Nanobody design against an ACT domain-containing protein from Nitrososphaerota

Target sequence: MARHVFTTLVEDSLEAIIKVLLTTRQAQARLISAEVSDPGIENVKLLTMSVSIKPEKAEWLKRKLSNLPTVLEANYIEVGTGLKERTIM

Starting nanobody, numbered sequentially like the target: QVKLQQSGGGLVQPGGSLRLSCAASESISNINRAGWYRQAPGNQRELVATILDDGRTFYADSVKGRFTISRDNAKNTVYLQMNNLEPGDTAVYYCNLKVPVDDTDSDNYWGQGTQVTVSS

Backbone model:
């Protein structure tokens, strides 16, 4: 299990956002946080999800989200690949 | 395996119009969606317009009211009509088709890119 951040451009409707969350559950991902924001496209929302997911499932989830009729784009990054650890405590 | 041939584009004065075309080598009647993207030098590629399988369209705020995406399934072609062009529209434009492989998977096909230059 590893932290991933998924970004999804989705139609501005509760039904579309609910479907994204349900699809994320199908990947057996644990939702850590979710944020809905304005991406500069009318009638579209940016859904940003921080999840705990098996790394081999991340690409599967991206493809599933991208295939939803109400989703324009889906991408992800793995957390920590470019983040410096500040363990000097 | 879908091949995309882009045409249109070129040099135009501000306020001018261009129409971009993206012809597919196979039927486009079963696509999930089609889109137009653009990339200016030094910038990230950005979504410009999308048309869904049910005909709904979405546009970036920067082009809304000036650009129109459309498709003609009989000609296997997707279009971007660009009106009232501005220097800020200068970019390489790419078409994209997302085609279902099965219920949960799809292939993305990209055109080769077409330069649009808006210069006074």

All structures and binding outcomes here are computed predictions, with no measured affinities behind them.

1. What does P100Y do to the starting nanobody, whose CDR3 proline has no lasting contact with the target? The replacement is predicted to be beneficial, and this design becomes the template. Y100 rests against the target's helical N67, and the binder gains hydrogen bonds from Y37 to target E73 and from the D103 backbone to N67. The larger side chain probably reaches a surface that proline cannot.

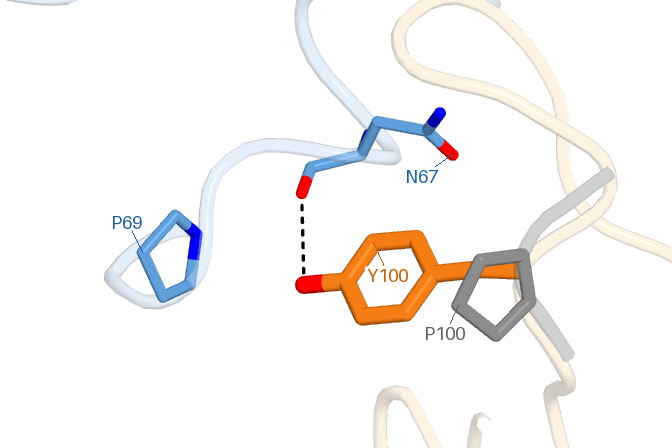
P100Y near target N67 and P69, with the old side chain in gray, the new one in orange and target residues in blue. These views use one predicted model apiece and draw its polar contacts as dashes; some don't hold up in repeat predictions, and the text doesn't count them.

2. The binder's T50, in CDR2, packs against L72 on a target strand. How does T50N fare? It is predicted to be deleterious, so the template keeps T50. No reliable binding pose emerges, leaving the cause uncertain, though asparagine's polar amide may be a poor neighbor for leucine.

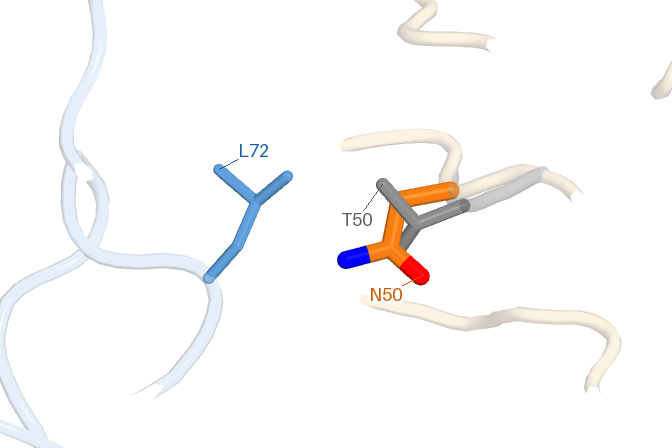
T50N beside target L72.

3. In CDR3, D105 forms a salt bridge with the target's helical R63. What follows from D105A? The predicted effect is neutral, and the template stands. Alanine only grazes R63 and N67, while the binder's L47 gains packing against target I41. The salt bridge seems dispensable here, perhaps because water competes well for surface charges.

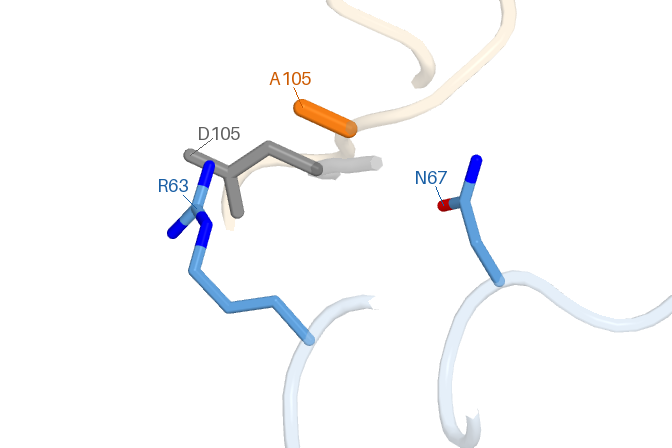
D105A with target R63 and N67.

4. The CDR3 residue S106 hydrogen-bonds to target N67 through both backbone and side chain. Does S106A matter? This replacement is predicted to be neutral and is not kept. A106 merely brushes target R63 and N67, and the binder's Y100 and D103 also lose their contacts with N67. The contacts do not explain why these losses are tolerated.

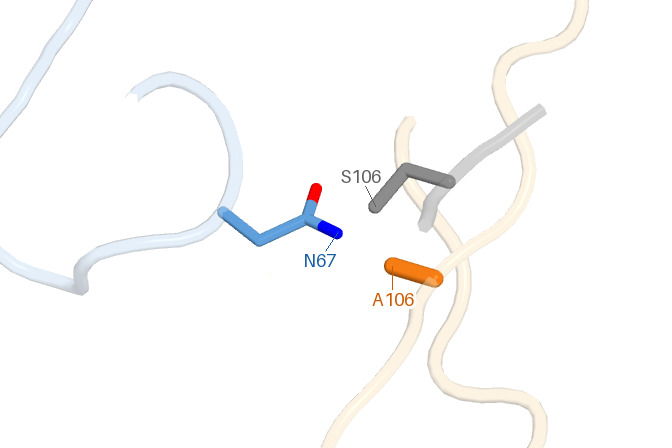
S106A next to target N67.

5. The binder's T50 packs against target L72, while its Y100 and the backbone of its D102 contact target N67. What happens with T50S, Y100N and D102G together? The prediction is neutral, leaving the template unchanged. S50 scarcely reaches L72, N100 only brushes target P69, and G102 has no persistent partner. In a shifted pose, the binder's R33 trades hydrogen bonds to the target backbone for a salt bridge with E11, while its N32 and Y37 bond to the backbone of P69 and L72, respectively. These gains may offset the losses.

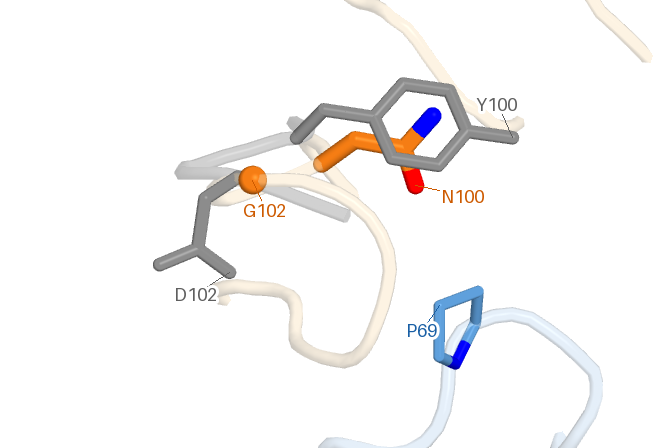
Y100N and D102G near target P69, with the old binder laid onto the new pose.

6. The binder's R56, in CDR2, pairs with target E11, its D105 pairs with target R63, and its S106 hydrogen-bonds to target N67. How does a design with R56G, D105F and S106D compare? It is predicted to be strongly deleterious and is discarded. No dependable pose is found. Removing the charge partners of both E11 and R63 could be costly, but no single replacement can be blamed.

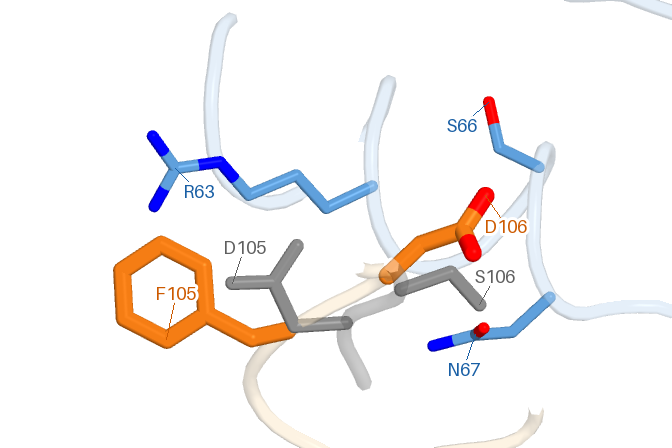
S106D and D105F with target R63, S66 and N67.

7. In CDR1, N32 lightly touches target S66 and N67, while the binder's Y100 and D102 both contact N67. What comes of N32K, Y100N and D102Y? Together they are predicted to be neutral, and none is carried forward. K32 packs against N67, but N100 and Y102 make no stable contact. The binder's L47 picks up target I41, and its R33 loses a bond to the target's L68 backbone. Lysine's reach may compensate for what CDR3 gives up.

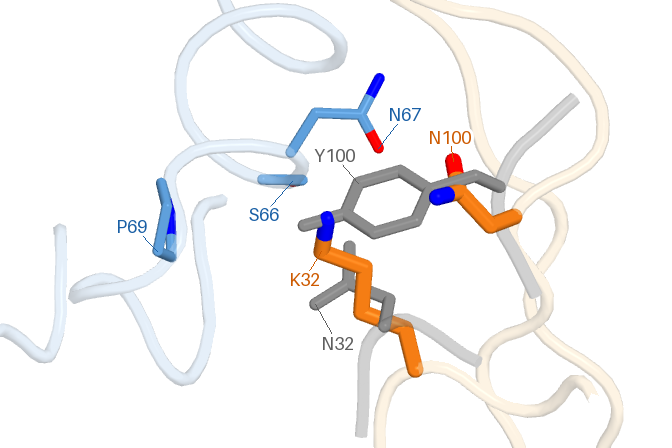
N32K and Y100N near target S66, N67 and P69.

8. The binder's S106 hydrogen-bonds to target N67. What is the effect of adding a methyl group with S106T? A beneficial effect is predicted, making this design the template. T106 bonds to the N67 backbone through its own backbone and side chain, and packs against target P69. The pose shifts: the binder's N32 engages P69, its R33 packs against target E11 but releases the L68 and V71 backbone, and its Y37 loses the bond to target E73. Threonine plausibly helps by adding packing surface while keeping a hydroxyl.

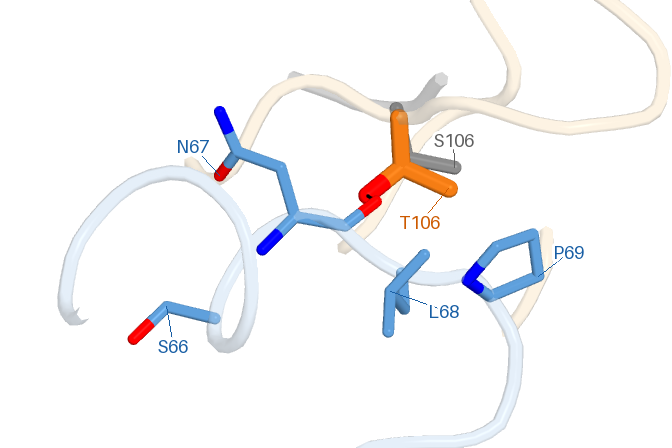
S106T with target S66, N67, L68 and P69, the old binder laid onto the new pose.

9. In CDR1, N32 and R33 now hydrogen-bond to the target's P69 backbone. N32 also packs against P69, while R33 lies against target L72 and E11 and forms a salt bridge with the latter. In CDR3, N108 bonds to target S66 and N67. How do N32K, R33N and N108E fare together? The combination is predicted to be beneficial, and all three enter the template.

The pose moves again. K32 packs against S66 and N67 and bonds to the target backbone at S66, L68 and V71. N33 bonds to the L72 backbone, and E108 forms a salt bridge with target K62. The binder's R56 pairs with E11, and its Y37 regains its bond to target E73. Lysine's amine probably suits the backbone carbonyls exposed where the target helix ends, though this design cannot apportion the credit.

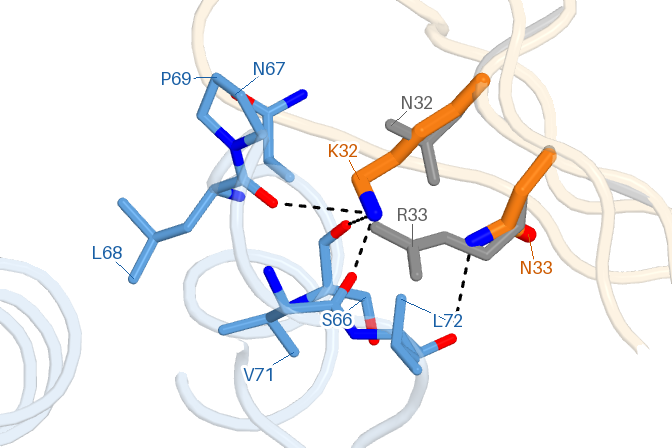
N32K and R33N with target S66 to P69, V71 and L72, the old binder laid onto the new pose.

10. The binder's F58, in CDR2, lies against the target strand residues E11, V44 and L72. What does F58D do? Its predicted effect is strongly deleterious, so F58 stays. D58 still touches V44 but no longer covers L72, and it puts a negative charge near E11. Lost hydrophobic packing and charge repulsion probably outweigh a new bond from the binder's K98 to the L72 backbone.

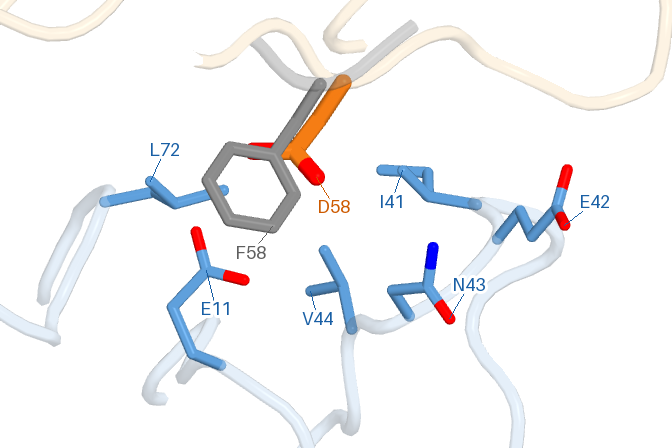
F58D among target E11, V44 and L72.

11. The binder's F58 covers target E11, V44 and L72, its T106 engages target S66 and N67, and its D107 pairs with target R63. What results from F58W, T106K and D107N? This design is predicted to be strongly deleterious and is set aside. W58 keeps the old packing and adds target N43, but K106 has no steady partner and N107 hardly touches R63 or S66. The binder's D105 loses its salt bridge to R63, and its D102 and D105 lose backbone bonds to N67, although its V101 and T104 form new ones to N67 and R63. A less acidic CDR3 may suit this basic helix poorly, but the replacements are not tested separately.

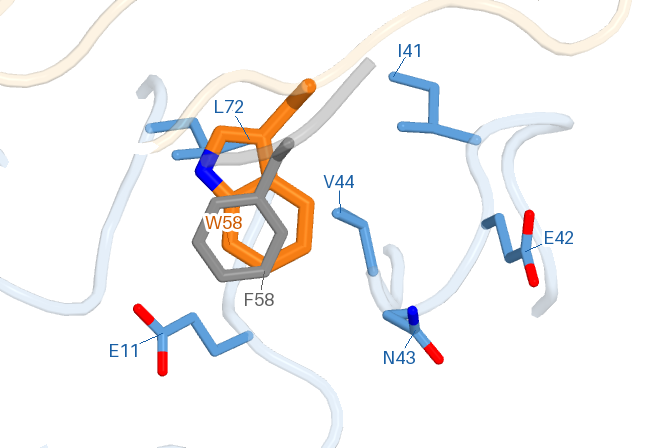
F58W among target E11, N43, V44 and L72.

12. The binder's Y59, in CDR2, only skims the target loop at G40, I41 and E42. Does Y59S change anything? Neutral is the prediction, and the template retains Y59. Serine skims the same residues, suggesting that the aromatic ring contributes little to the interface.

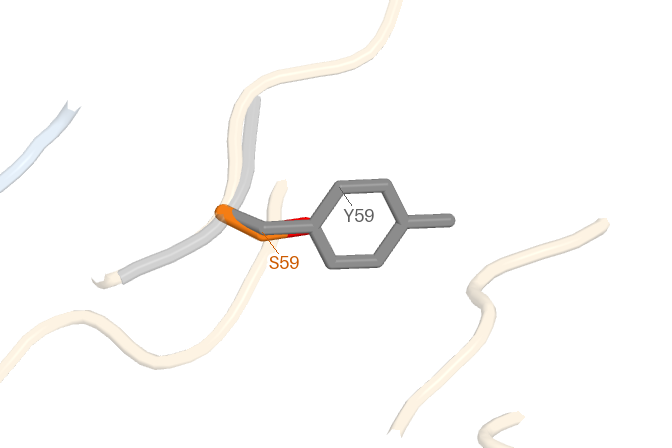
Y59S, with no target residue close enough to be drawn.

13. The binder's T106 packs against target S66 and N67 and hydrogen-bonds to N67. How does T106E compare? It is predicted to be neutral, so T106 remains. E106 makes no lasting contact, the binder's D102 and D105 lose their backbone bonds to N67, and D105 loses its salt bridge to target R63. However, the binder's V101 backbone bonds to N67, its D105 backbone bonds to R63, and its D107 pairs with target K62. These substitute contacts may make up the difference.

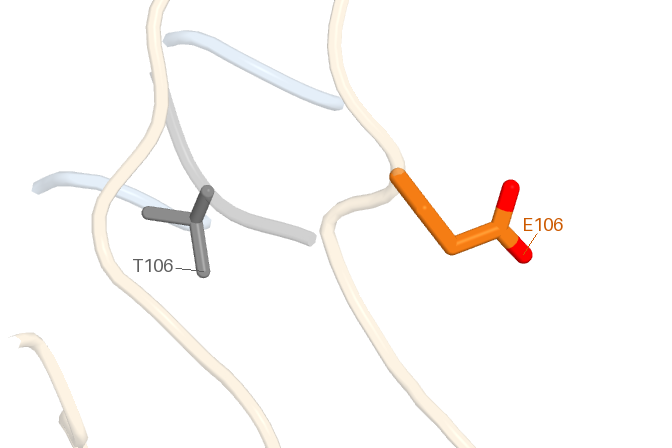
T106E, with the old binder laid onto the new pose and no target residue close enough to be drawn.

14. The binder's K32 bonds to the target backbone at S66, L68 and V71 and packs against S66 and N67. What happens with K32L? The replacement is predicted to be deleterious and is dropped. Leucine packs against N67 and target P69, but its side chain cannot donate hydrogen bonds. Despite some gains elsewhere, the binder's Y37 and K98 stop packing against target E73, and its Y100 leaves N67. Packing alone apparently cannot replace lysine's amine.

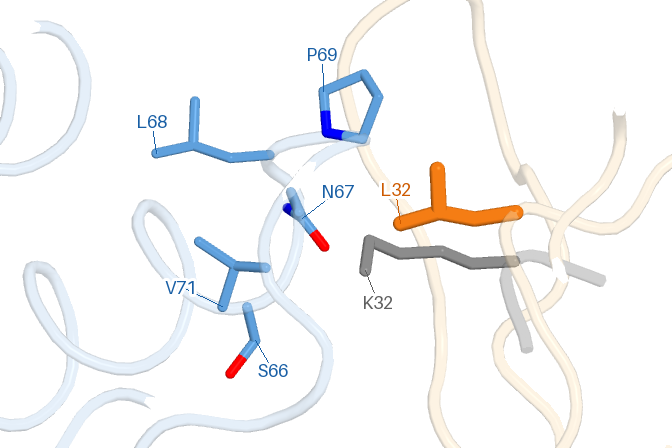
K32L with target S66, N67, L68, P69 and V71.

15. The binder's T106 sits against target S66 and N67, hydrogen-bonding to the latter. What does T106N bring? A deleterious effect is predicted, and the template keeps threonine. N106 finds no stable partner, and the backbone bonds from the binder's D102 and D105 to N67 disappear. Glutamate causes these losses too, but here no new contacts appear, which may explain the different outcome.

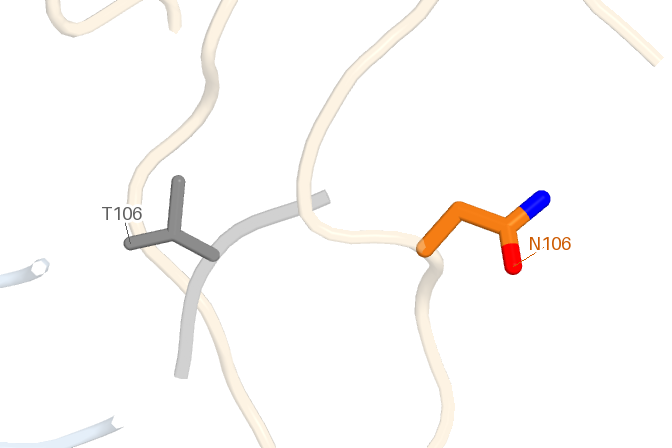
T106N, with no target residue close enough to be drawn.

16. The binder's K32 reaches the backbone of target S66, L68 and V71. How does K32P fare? It is predicted to be strongly deleterious, so K32 stays. Proline makes no sustained contact, and packing is lost from the binder's Y37 and K98 to target E73 and from its L47 to target I41. Proline lacks both lysine's amine and leucine's reach, and it may also distort CDR1.

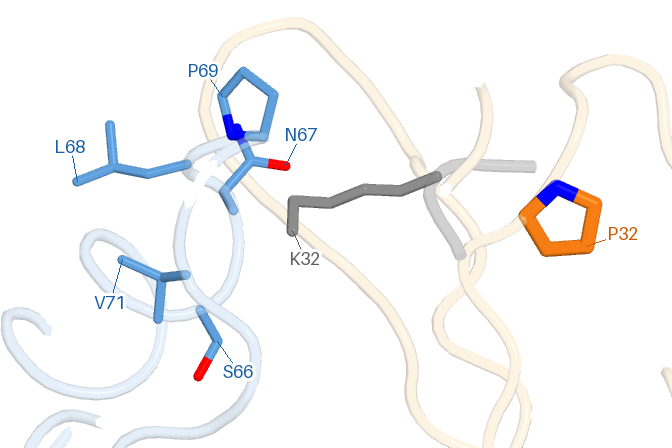
K32P with target S66, N67, L68, P69 and V71.

17. In CDR3, D103 now only grazes target N67. What is the effect of D103N? It is predicted to be neutral and is not adopted. N103 grazes N67 in the same way, so this peripheral charge seems to matter little.

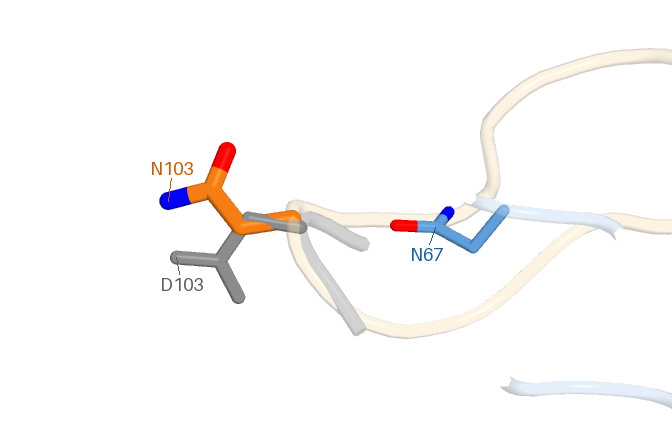
D103N near target N67.

The best design overall is design 9, which carries N32K, R33N, Y100 from P100Y, S106T and N108E. It is predicted to bind far better than the starting nanobody, with a confidently modelled interface.

Final sequence: QVKLQQSGGGLVQPGGSLRLSCAASESISNIKNAGWYRQAPGNQRELVATILDDGRTFYADSVKGRFTISRDNAKNTVYLQMNNLEPGDTAVYYCNLKVYVDDTDTDEYWGQGTQVTVSS

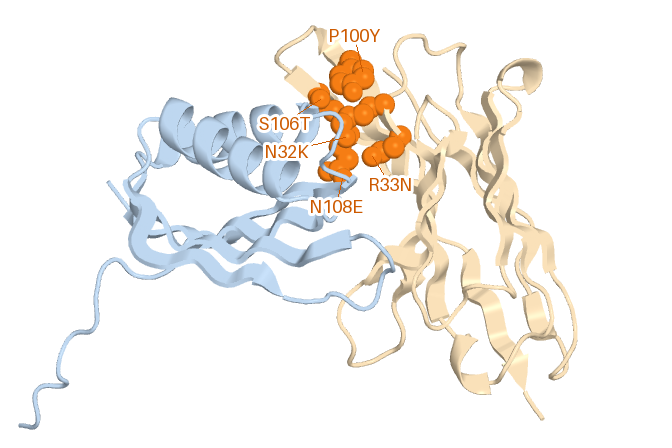
The final complex, with the target in pale blue, the binder in pale orange and side chains that differ from the start as orange spheres.

Where the target helix ends, the predictions favor a long hydrogen-bond donor, the binder's K32, reaching the backbone of S66, L68 and V71. Along that helix they favor tyrosine at binder position 100 and threonine at 106, both against target N67, although some alternatives are tolerated when other contacts change. The binder's acidic D105, D107 and E108 face target R63 and K62, but none is shown to be essential alone.

On the target strands, the predictions favor an aromatic ring at binder position 58 over V44 and L72, with the compact T50 beside L72. In the modelled complex, the binder's N33 bonds to the L72 backbone, its Y37 bonds to target E73, and its R56 and K64 pair with target E11 and E42. Binder positions 59 and 103 appear forgiving.

The predictions disfavor leucine and especially proline at binder position 32, asparagine at 50 or 106, and a negative charge at 58 beside target E11. They also argue for caution with combined replacements that remove salt bridges to target R63.